Client: How does this 68-residue minibinder sit on its target, a DUF1048 domain-containing protein from Aeromicrobium marinum?

The target is MTMFLTRMLADKRRYRQYRAAVHELPESHRAAVTALERYFHTAGMISDGQVVLTMLDDLLDLFRSAAAAGSSVHDVVGDDPIEFAEAFLGNYDEGRWIVKERTRLLAAIRAAT

The starting binder is PPHLTDRDKYHLLYGFLFPFPNDAAAEIFFRILARAHGGDLAAARAWVREHFPDGPNKRRLERIFRRQ

Predicted complex (target, then binder):
């Protein structure tokens, strides 16, 4: 209980560091990261703060590397931003509580049949 | 003792890190925070006052608390 709230305070500090680095990106790249973060906020269903922040750090690293290489947002995301976002999000399934719920559903139905 | 489900943790984490989309999300956050404090609303409010940075989320939570 106290451990989760205490962990959340550390997660906030890590998030603030992430946001500071996002603000150093070129405007187009910052806008893209912000939009993707908003999408992941809704679609991710991640209940583990370390997984969320690892995902956000990885997203930042991807766009920071692209900016350093002179690559555009389109070069990173491609023509289908939703497909990109879902493929990216799929790397973090271990933190998504919906994955646990799917497993529970499968087990419960199997037991009932 | 209060048990936090994955959904509870999601609401606490996202409400603390990200902007609330509406008052309903902030009310859910506050209720779960109170449960994490054994149902003590004053303790939940004190936690908000101490740990939330000044900003829209903190102002929204304080407004919701004052309506109690």
């Amino acid at each position: 209980m106290t451990m989760f709230l205490t962990r959340m305070l550390a997660d906030k500090r890590r998030y603030r560091q992430y946001r500071a680095a996002v603000h150093e990106l070129p405007e187009s790249h910052r806008a893209a990261v912000t939009a993707l973060e908003r999408y992941f906020h809704t679609a991710g269903m991640i209940s583990d703060g370390q997984v969320v922040l690892t995902m956000l750090d990885d997203l930042l690293d991807l766009f920071r590397s692209a900016a350093a290489a002179g690559s555009s947002v389109h070069d990173v995301v491609g023509d289908d931003p939703i497909e990109f976002a879902e493929a990216f999000l799929g790397n973090y399934d271990e933190g998504r509580w919906i994955v646990k719920e799917r497993t529970r559903l499968l087990a419960a139905i199997r037991a009932a049949t | 003792p209060p048990h936090l489900t994955d959904r509870d943790k999601y609401h606490l984490l996202y409400g603390f890190l990200f902007p609330f989309p509406n008052d309903a999300a902030a009310e859910i956050f506050f209720r779960i925070l109170a449960r994490a404090h054994g149902g003590d609303l004053a303790a939940a409010r004190a936690w908000v006052r101490e740990h939330f940075p000044d900003g829209p989320n903190k102002r929204r939570l304080e407004r919701i608390f004052r309506r109690q």

Consultant: All structures and binding effects here are computed, not measured. The binder's first helix lays Leu12, Leu13, Phe16 and Leu17 along target Phe4, Met8, Leu9, Lys12 and Tyr15. Binder Tyr10, Tyr14 and Phe18 meet target His41, while binder Asp6 forms a salt bridge with target Lys100. From the next two helices, Leu33 and Trp47 cover target Leu5.

Client: What happens when the binder has alanine in place of Leu13, glutamate in place of Leu17 and phenylalanine in place of Trp47?

Consultant: This step ranks far lower than the start, which remains the running best. No reliable bound arrangement emerges. Shrinking two hydrophobic side chains on target Met8 and putting a charge beside target Tyr15 probably erodes packing, though no single mutation can be blamed.

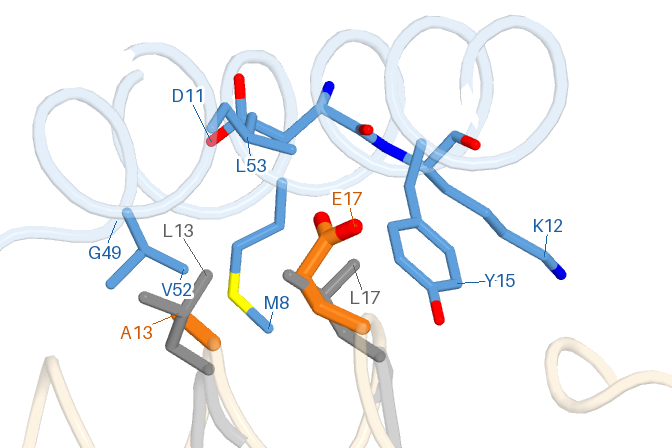
Binder Ala13 and Glu17 are shown near target Met8, Lys12 and Tyr15, with old side chains gray, new ones orange and target residues blue. Throughout, dashed lines are the polar contacts of just the one model drawn; the text goes by what most predictions agree on, which may be fewer bonds.

Client: And methionine in place of Leu12?

Consultant: It underperforms in silico and is dropped. Leucine rests on target Phe4 and Met8, and its branched shape may fit better, but the mutant's placement is too uncertain to tell.

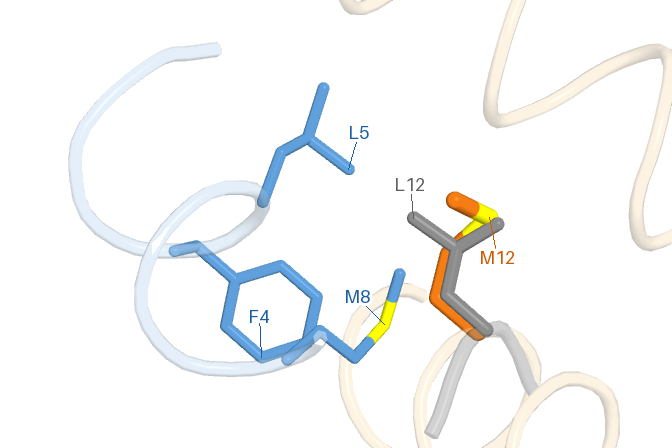
Methionine replaces binder Leu12 beside target Phe4, Leu5 and Met8.

Client: What about tyrosine in place of Phe18, in the loop after the first helix?

Consultant: That is a predicted gain and becomes the running best. The ring still lies against target Tyr15, Glu37 and His41, and its new hydroxyl hydrogen-bonds to that glutamate. This plausibly outweighs binder Tyr14 losing touch with target Val52.

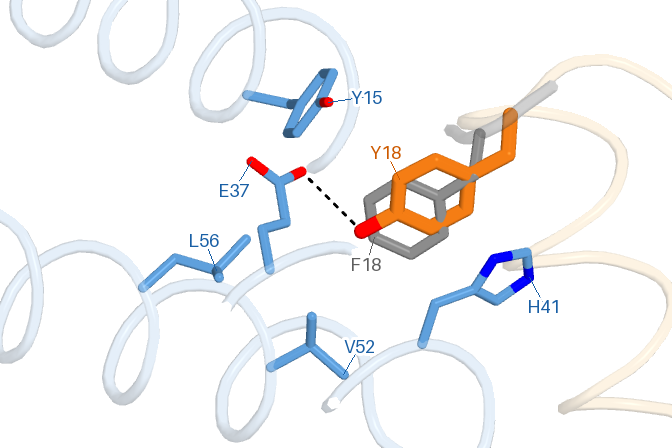
Tyrosine replaces binder Phe18 beside target Tyr15, Glu37 and His41.

Client: Leucine in place of Ala34 and leucine in place of Phe65, in the second and fourth helices?

Consultant: The pair ranks lower and is discarded. Neither position steadily touches the target, so altered packing within the binder may be responsible. Among other shifts, binder Tyr14 loses a hydrogen bond to the backbone of target Ile46, and binder Trp47 leaves target Met8.

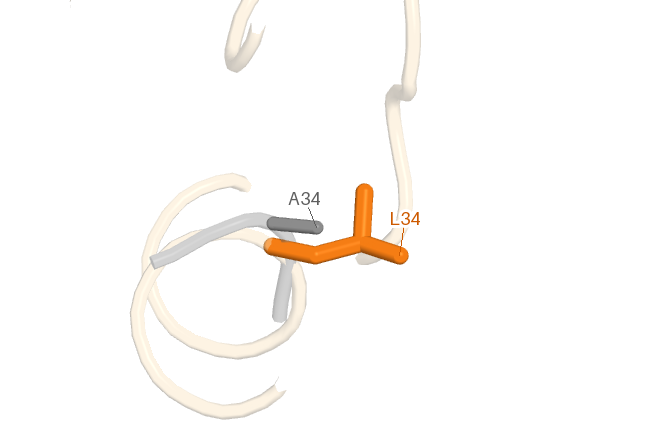
Leucine replaces binder Ala34, with no target residue nearby.

Client: How about glutamate in place of both Asp8 and Asp23?

Consultant: The ranking is essentially unchanged, so the aspartates stay. These positions, in the first and second helices, keep their charge and have no lasting target contact either way.

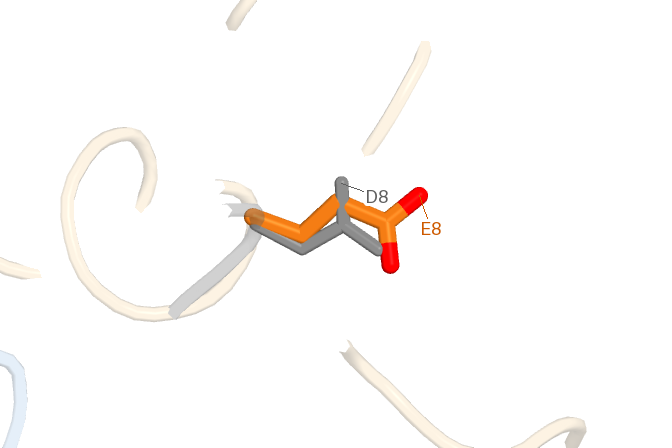
Glutamate replaces binder Asp8, away from the target.

Client: In the second helix, what of arginine in place of Ile28, with alanine in place of both Phe30 and Ile32?

Consultant: This step outperforms the running best in silico, and all three mutations carry forward. None steadily touches the target, but binder Ala36 now meets target Leu5, and binder Leu13 trades target Met8 for Val52. The helices may settle differently, though the credit cannot be divided.

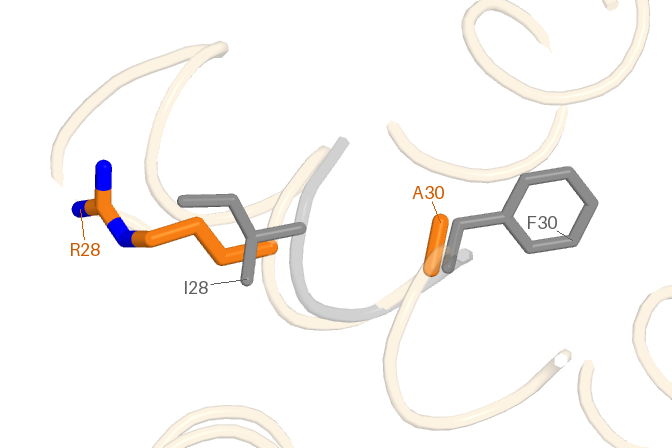
Arginine and alanine replace binder Ile28 and Phe30, with no target residue nearby.

Client: Isoleucine in place of Lys9, in the first helix?

Consultant: That is predicted to destabilize the complex greatly, so lysine stays. Isoleucine keeps the contact with target Phe4 and adds Ser47, but binder Asp6 loses its packing on that serine, and binder Phe16 and Leu17 lose theirs on target Lys12. A side chain branched close to the backbone may shift how the helix sits.

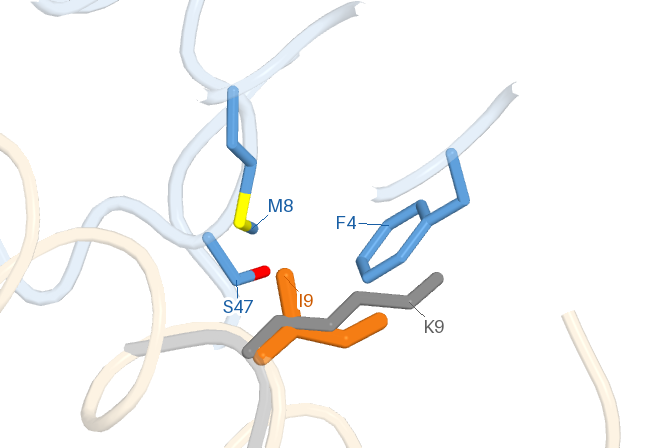
Isoleucine replaces binder Lys9 near target Phe4, Met8 and Ser47.

Client: What about valine in place of Tyr14 and glutamine in place of Ala36?

Consultant: The predicted loss is large, and neither is kept. Glutamine stays on target Leu5 and adds a hydrogen bond to target Thr2. Valine, however, only grazes target His41 and lacks tyrosine's bond to the target Ile46 backbone, which seems the likelier cause.

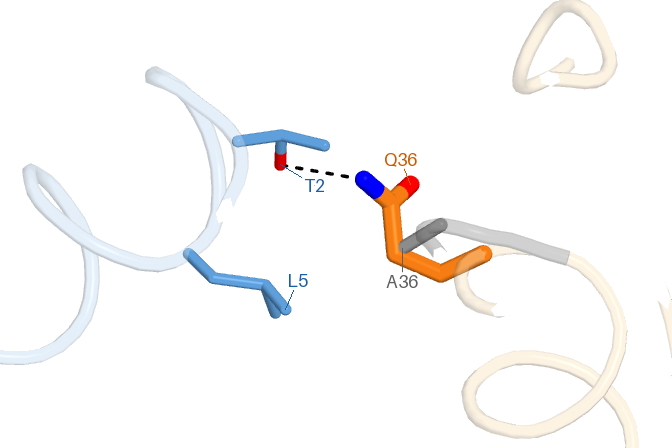
Glutamine replaces binder Ala36 beside target Thr2 and Leu5.

Client: Serine in place of Thr5, in the opening loop, and aspartate in place of Asn57, in the fourth helix?

Consultant: Together they are expected to enhance affinity, and both join the running best. Neither position has a steady target partner before or after, so the contacts leave this unexplained.

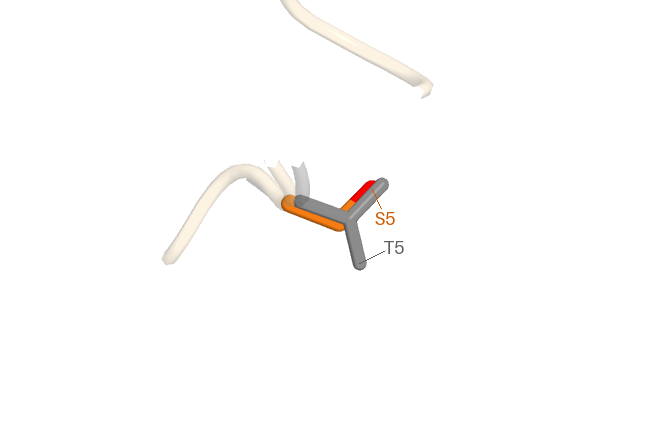
Serine replaces binder Thr5, away from the target.

Client: And methionine in place of both Leu13 and Phe16?

Consultant: This step ranks far lower and is set aside. Binder Met13 keeps leucine's contacts with target Gly49 and Val52. Binder Met16 holds only target Met8, giving up Leu9 and both the packing and the backbone hydrogen bond with Lys12. The binder's Tyr14 bond also disappears. The flexible chain probably covers this patch less well than a ring, although the two mutations are not separated.

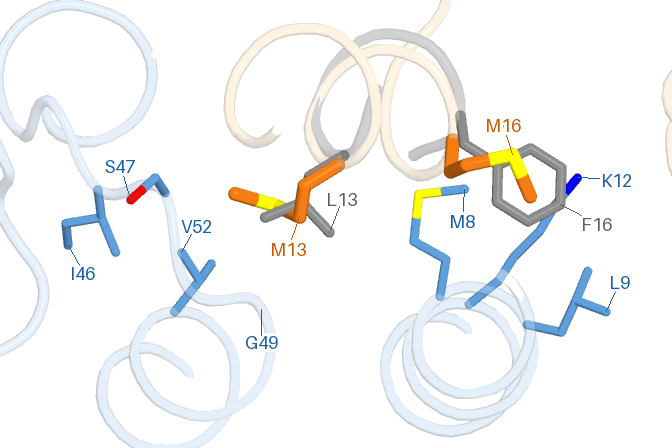
Methionines replace binder Leu13 and Phe16 near target Met8, Leu9, Lys12, Gly49 and Val52.

Client: What does phenylalanine in place of Leu17 do?

Consultant: It is expected to reduce affinity, so leucine remains. The ring keeps target Lys12 and Tyr15 and adds Asp11, but binder Tyr14 loses its bond to target Ile46. Extra bulk may nudge the helix out of position.

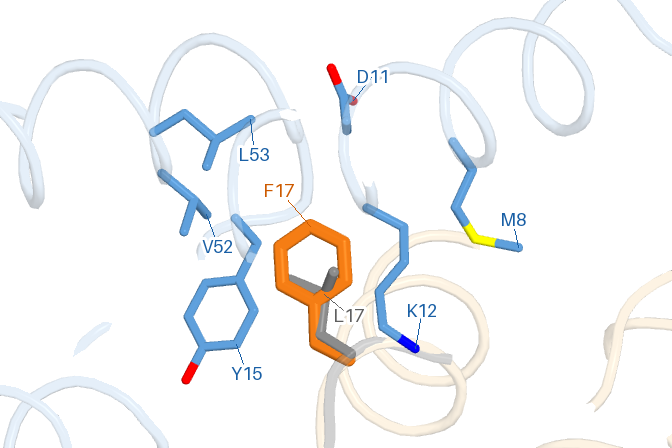
Phenylalanine replaces binder Leu17 beside target Asp11, Lys12 and Tyr15.

Client: Suppose phenylalanine in place of Leu17 comes with arginine in place of both Asp6 and Tyr18?

Consultant: That underperforms badly in silico and is dropped. Binder Arg6 loses aspartate's hydrogen bond to target Ser47 and salt bridge to Lys100, pairing instead with target Glu101 close to Arg104. Binder Arg18 pairs with target Glu37 but lies near target Arg19. Repulsion between like charges may offset both new salt bridges, and the phenylalanine is already unfavorable alone.

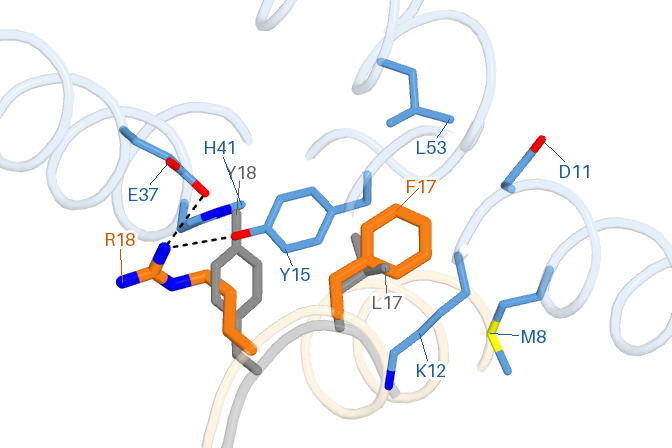
Phenylalanine and arginine replace binder Leu17 and Tyr18 near target Lys12, Tyr15, Glu37 and His41.

Client: Tryptophan in place of Leu17 and histidine in place of Tyr18?

Consultant: A large predicted loss leaves the running best unchanged. Tryptophan adds target Asp11, Val52 and Leu53 to leucine's contacts, while histidine hydrogen-bonds to target Tyr15 but loses Glu37. Crowding, the missing glutamate bond or both could be responsible, and touching more residues need not mean fitting better.

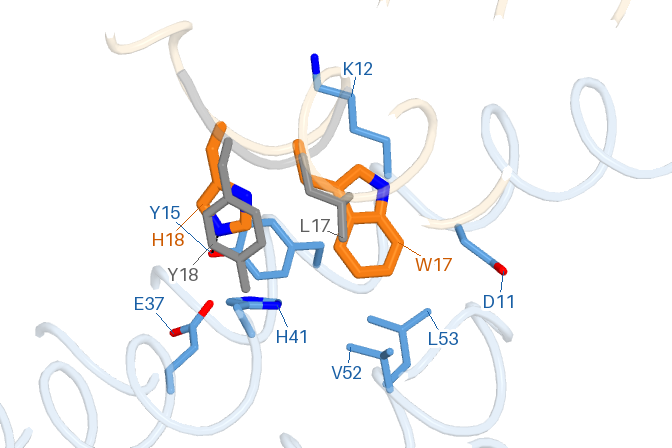
Tryptophan and histidine replace binder Leu17 and Tyr18 near target Tyr15, Glu37, His41 and Val52.

Client: What of lysine in place of Asp6, valine in place of Tyr14 and arginine in place of Leu17?

Consultant: They are predicted to destabilize the complex severely, and none is kept. With no dependable bound structure, I can only infer that positive charges near target Lys100 and Lys12, and removal of the ring on target His41, are unfavorable.

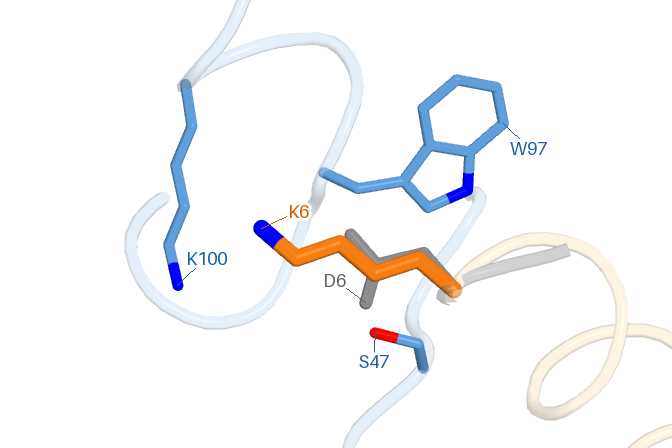
Lysine replaces binder Asp6 near target Ser47, Trp97 and Lys100.

Client: Methionine in place of Leu4, glutamine in place of Tyr14 and glutamate in place of Leu33?

Consultant: The combination ranks far lower and is discarded. Methionine, in the opening loop, still touches target Phe4. Glutamine hydrogen-bonds to target His41 but loses the Ile46 bond, and glutamate sets a charge against hydrophobic target Leu5. Either of those two changes could be costly.

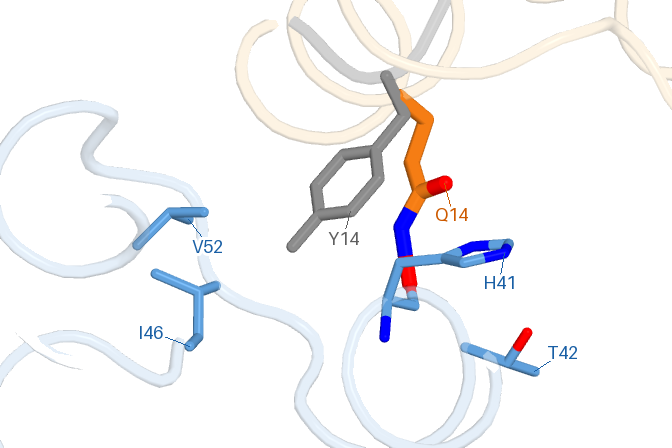
Glutamine replaces binder Tyr14 near target His41, Ile46 and Val52.

Client: And serine in place of Ala36 with asparagine in place of His37?

Consultant: The prediction is about level, so the running best stands. Serine only brushes target Thr2 and Leu5, where alanine rests against that leucine, and binder position 37 skims it either way. This edge of the second helix appears tolerant.

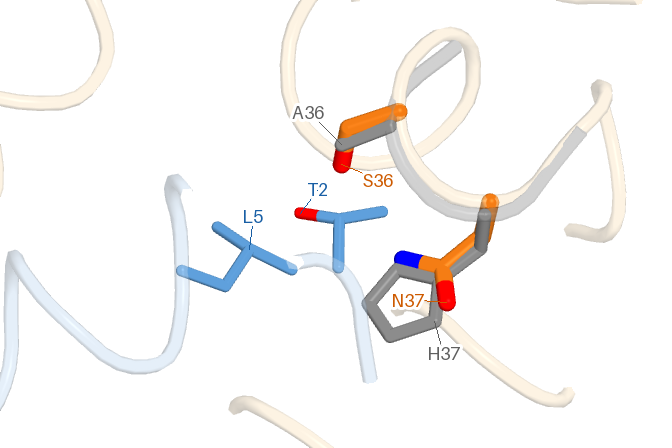
Serine and asparagine replace binder Ala36 and His37 beside target Thr2 and Leu5.

Client: Which design is best overall?

Consultant: The one carrying Ser5, Tyr18, Arg28, Ala30, Ala32 and Asp57. It ranks far higher than the start, and its interface is predicted with confidence.

Its sequence is PPHLSDRDKYHLLYGFLYPFPNDAAAERFARALARAHGGDLAAARAWVREHFPDGPDKRRLERIFRRQ

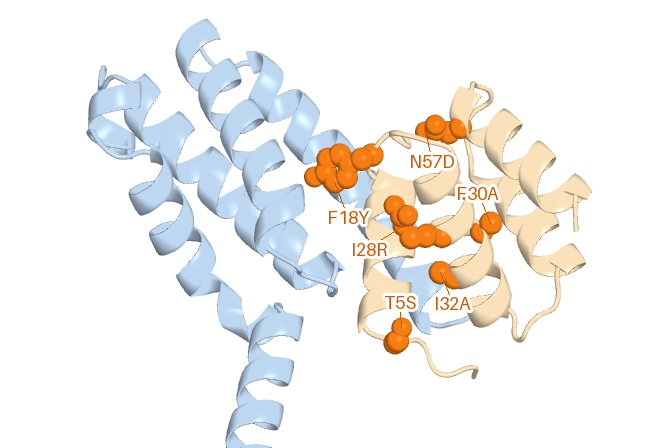
The final complex shows the target in pale blue and the binder in pale orange, with side chains that differ from the start as orange spheres.

Client: So what does this target want from a binder?

Consultant: The predictions favor closely fitted hydrophobic side chains along the target's Phe4 to Tyr15 stretch: leucines at binder positions 12 and 17 and phenylalanine at 16, supported by Leu33 and Trp47, with Leu13 against target Gly49 and Val52. Around these they favor precise polar partners: binder Tyr18 for target Glu37, binder Tyr14 for target His41 and the Ile46 backbone, and binder Asp6 for target Ser47 and Lys100. Lysine is preferred to isoleucine at binder position 9.

The evidence is cleanest at binder positions 9, 12, 17 and 18, where mutations occur alone, and changes away from the interface can also help. The predictions argue against aromatic bulk at 17 and, less directly, against removing the rings at 14 and 16, charging the hydrophobic contacts, or placing positive side chains beside the target's lysines and arginines.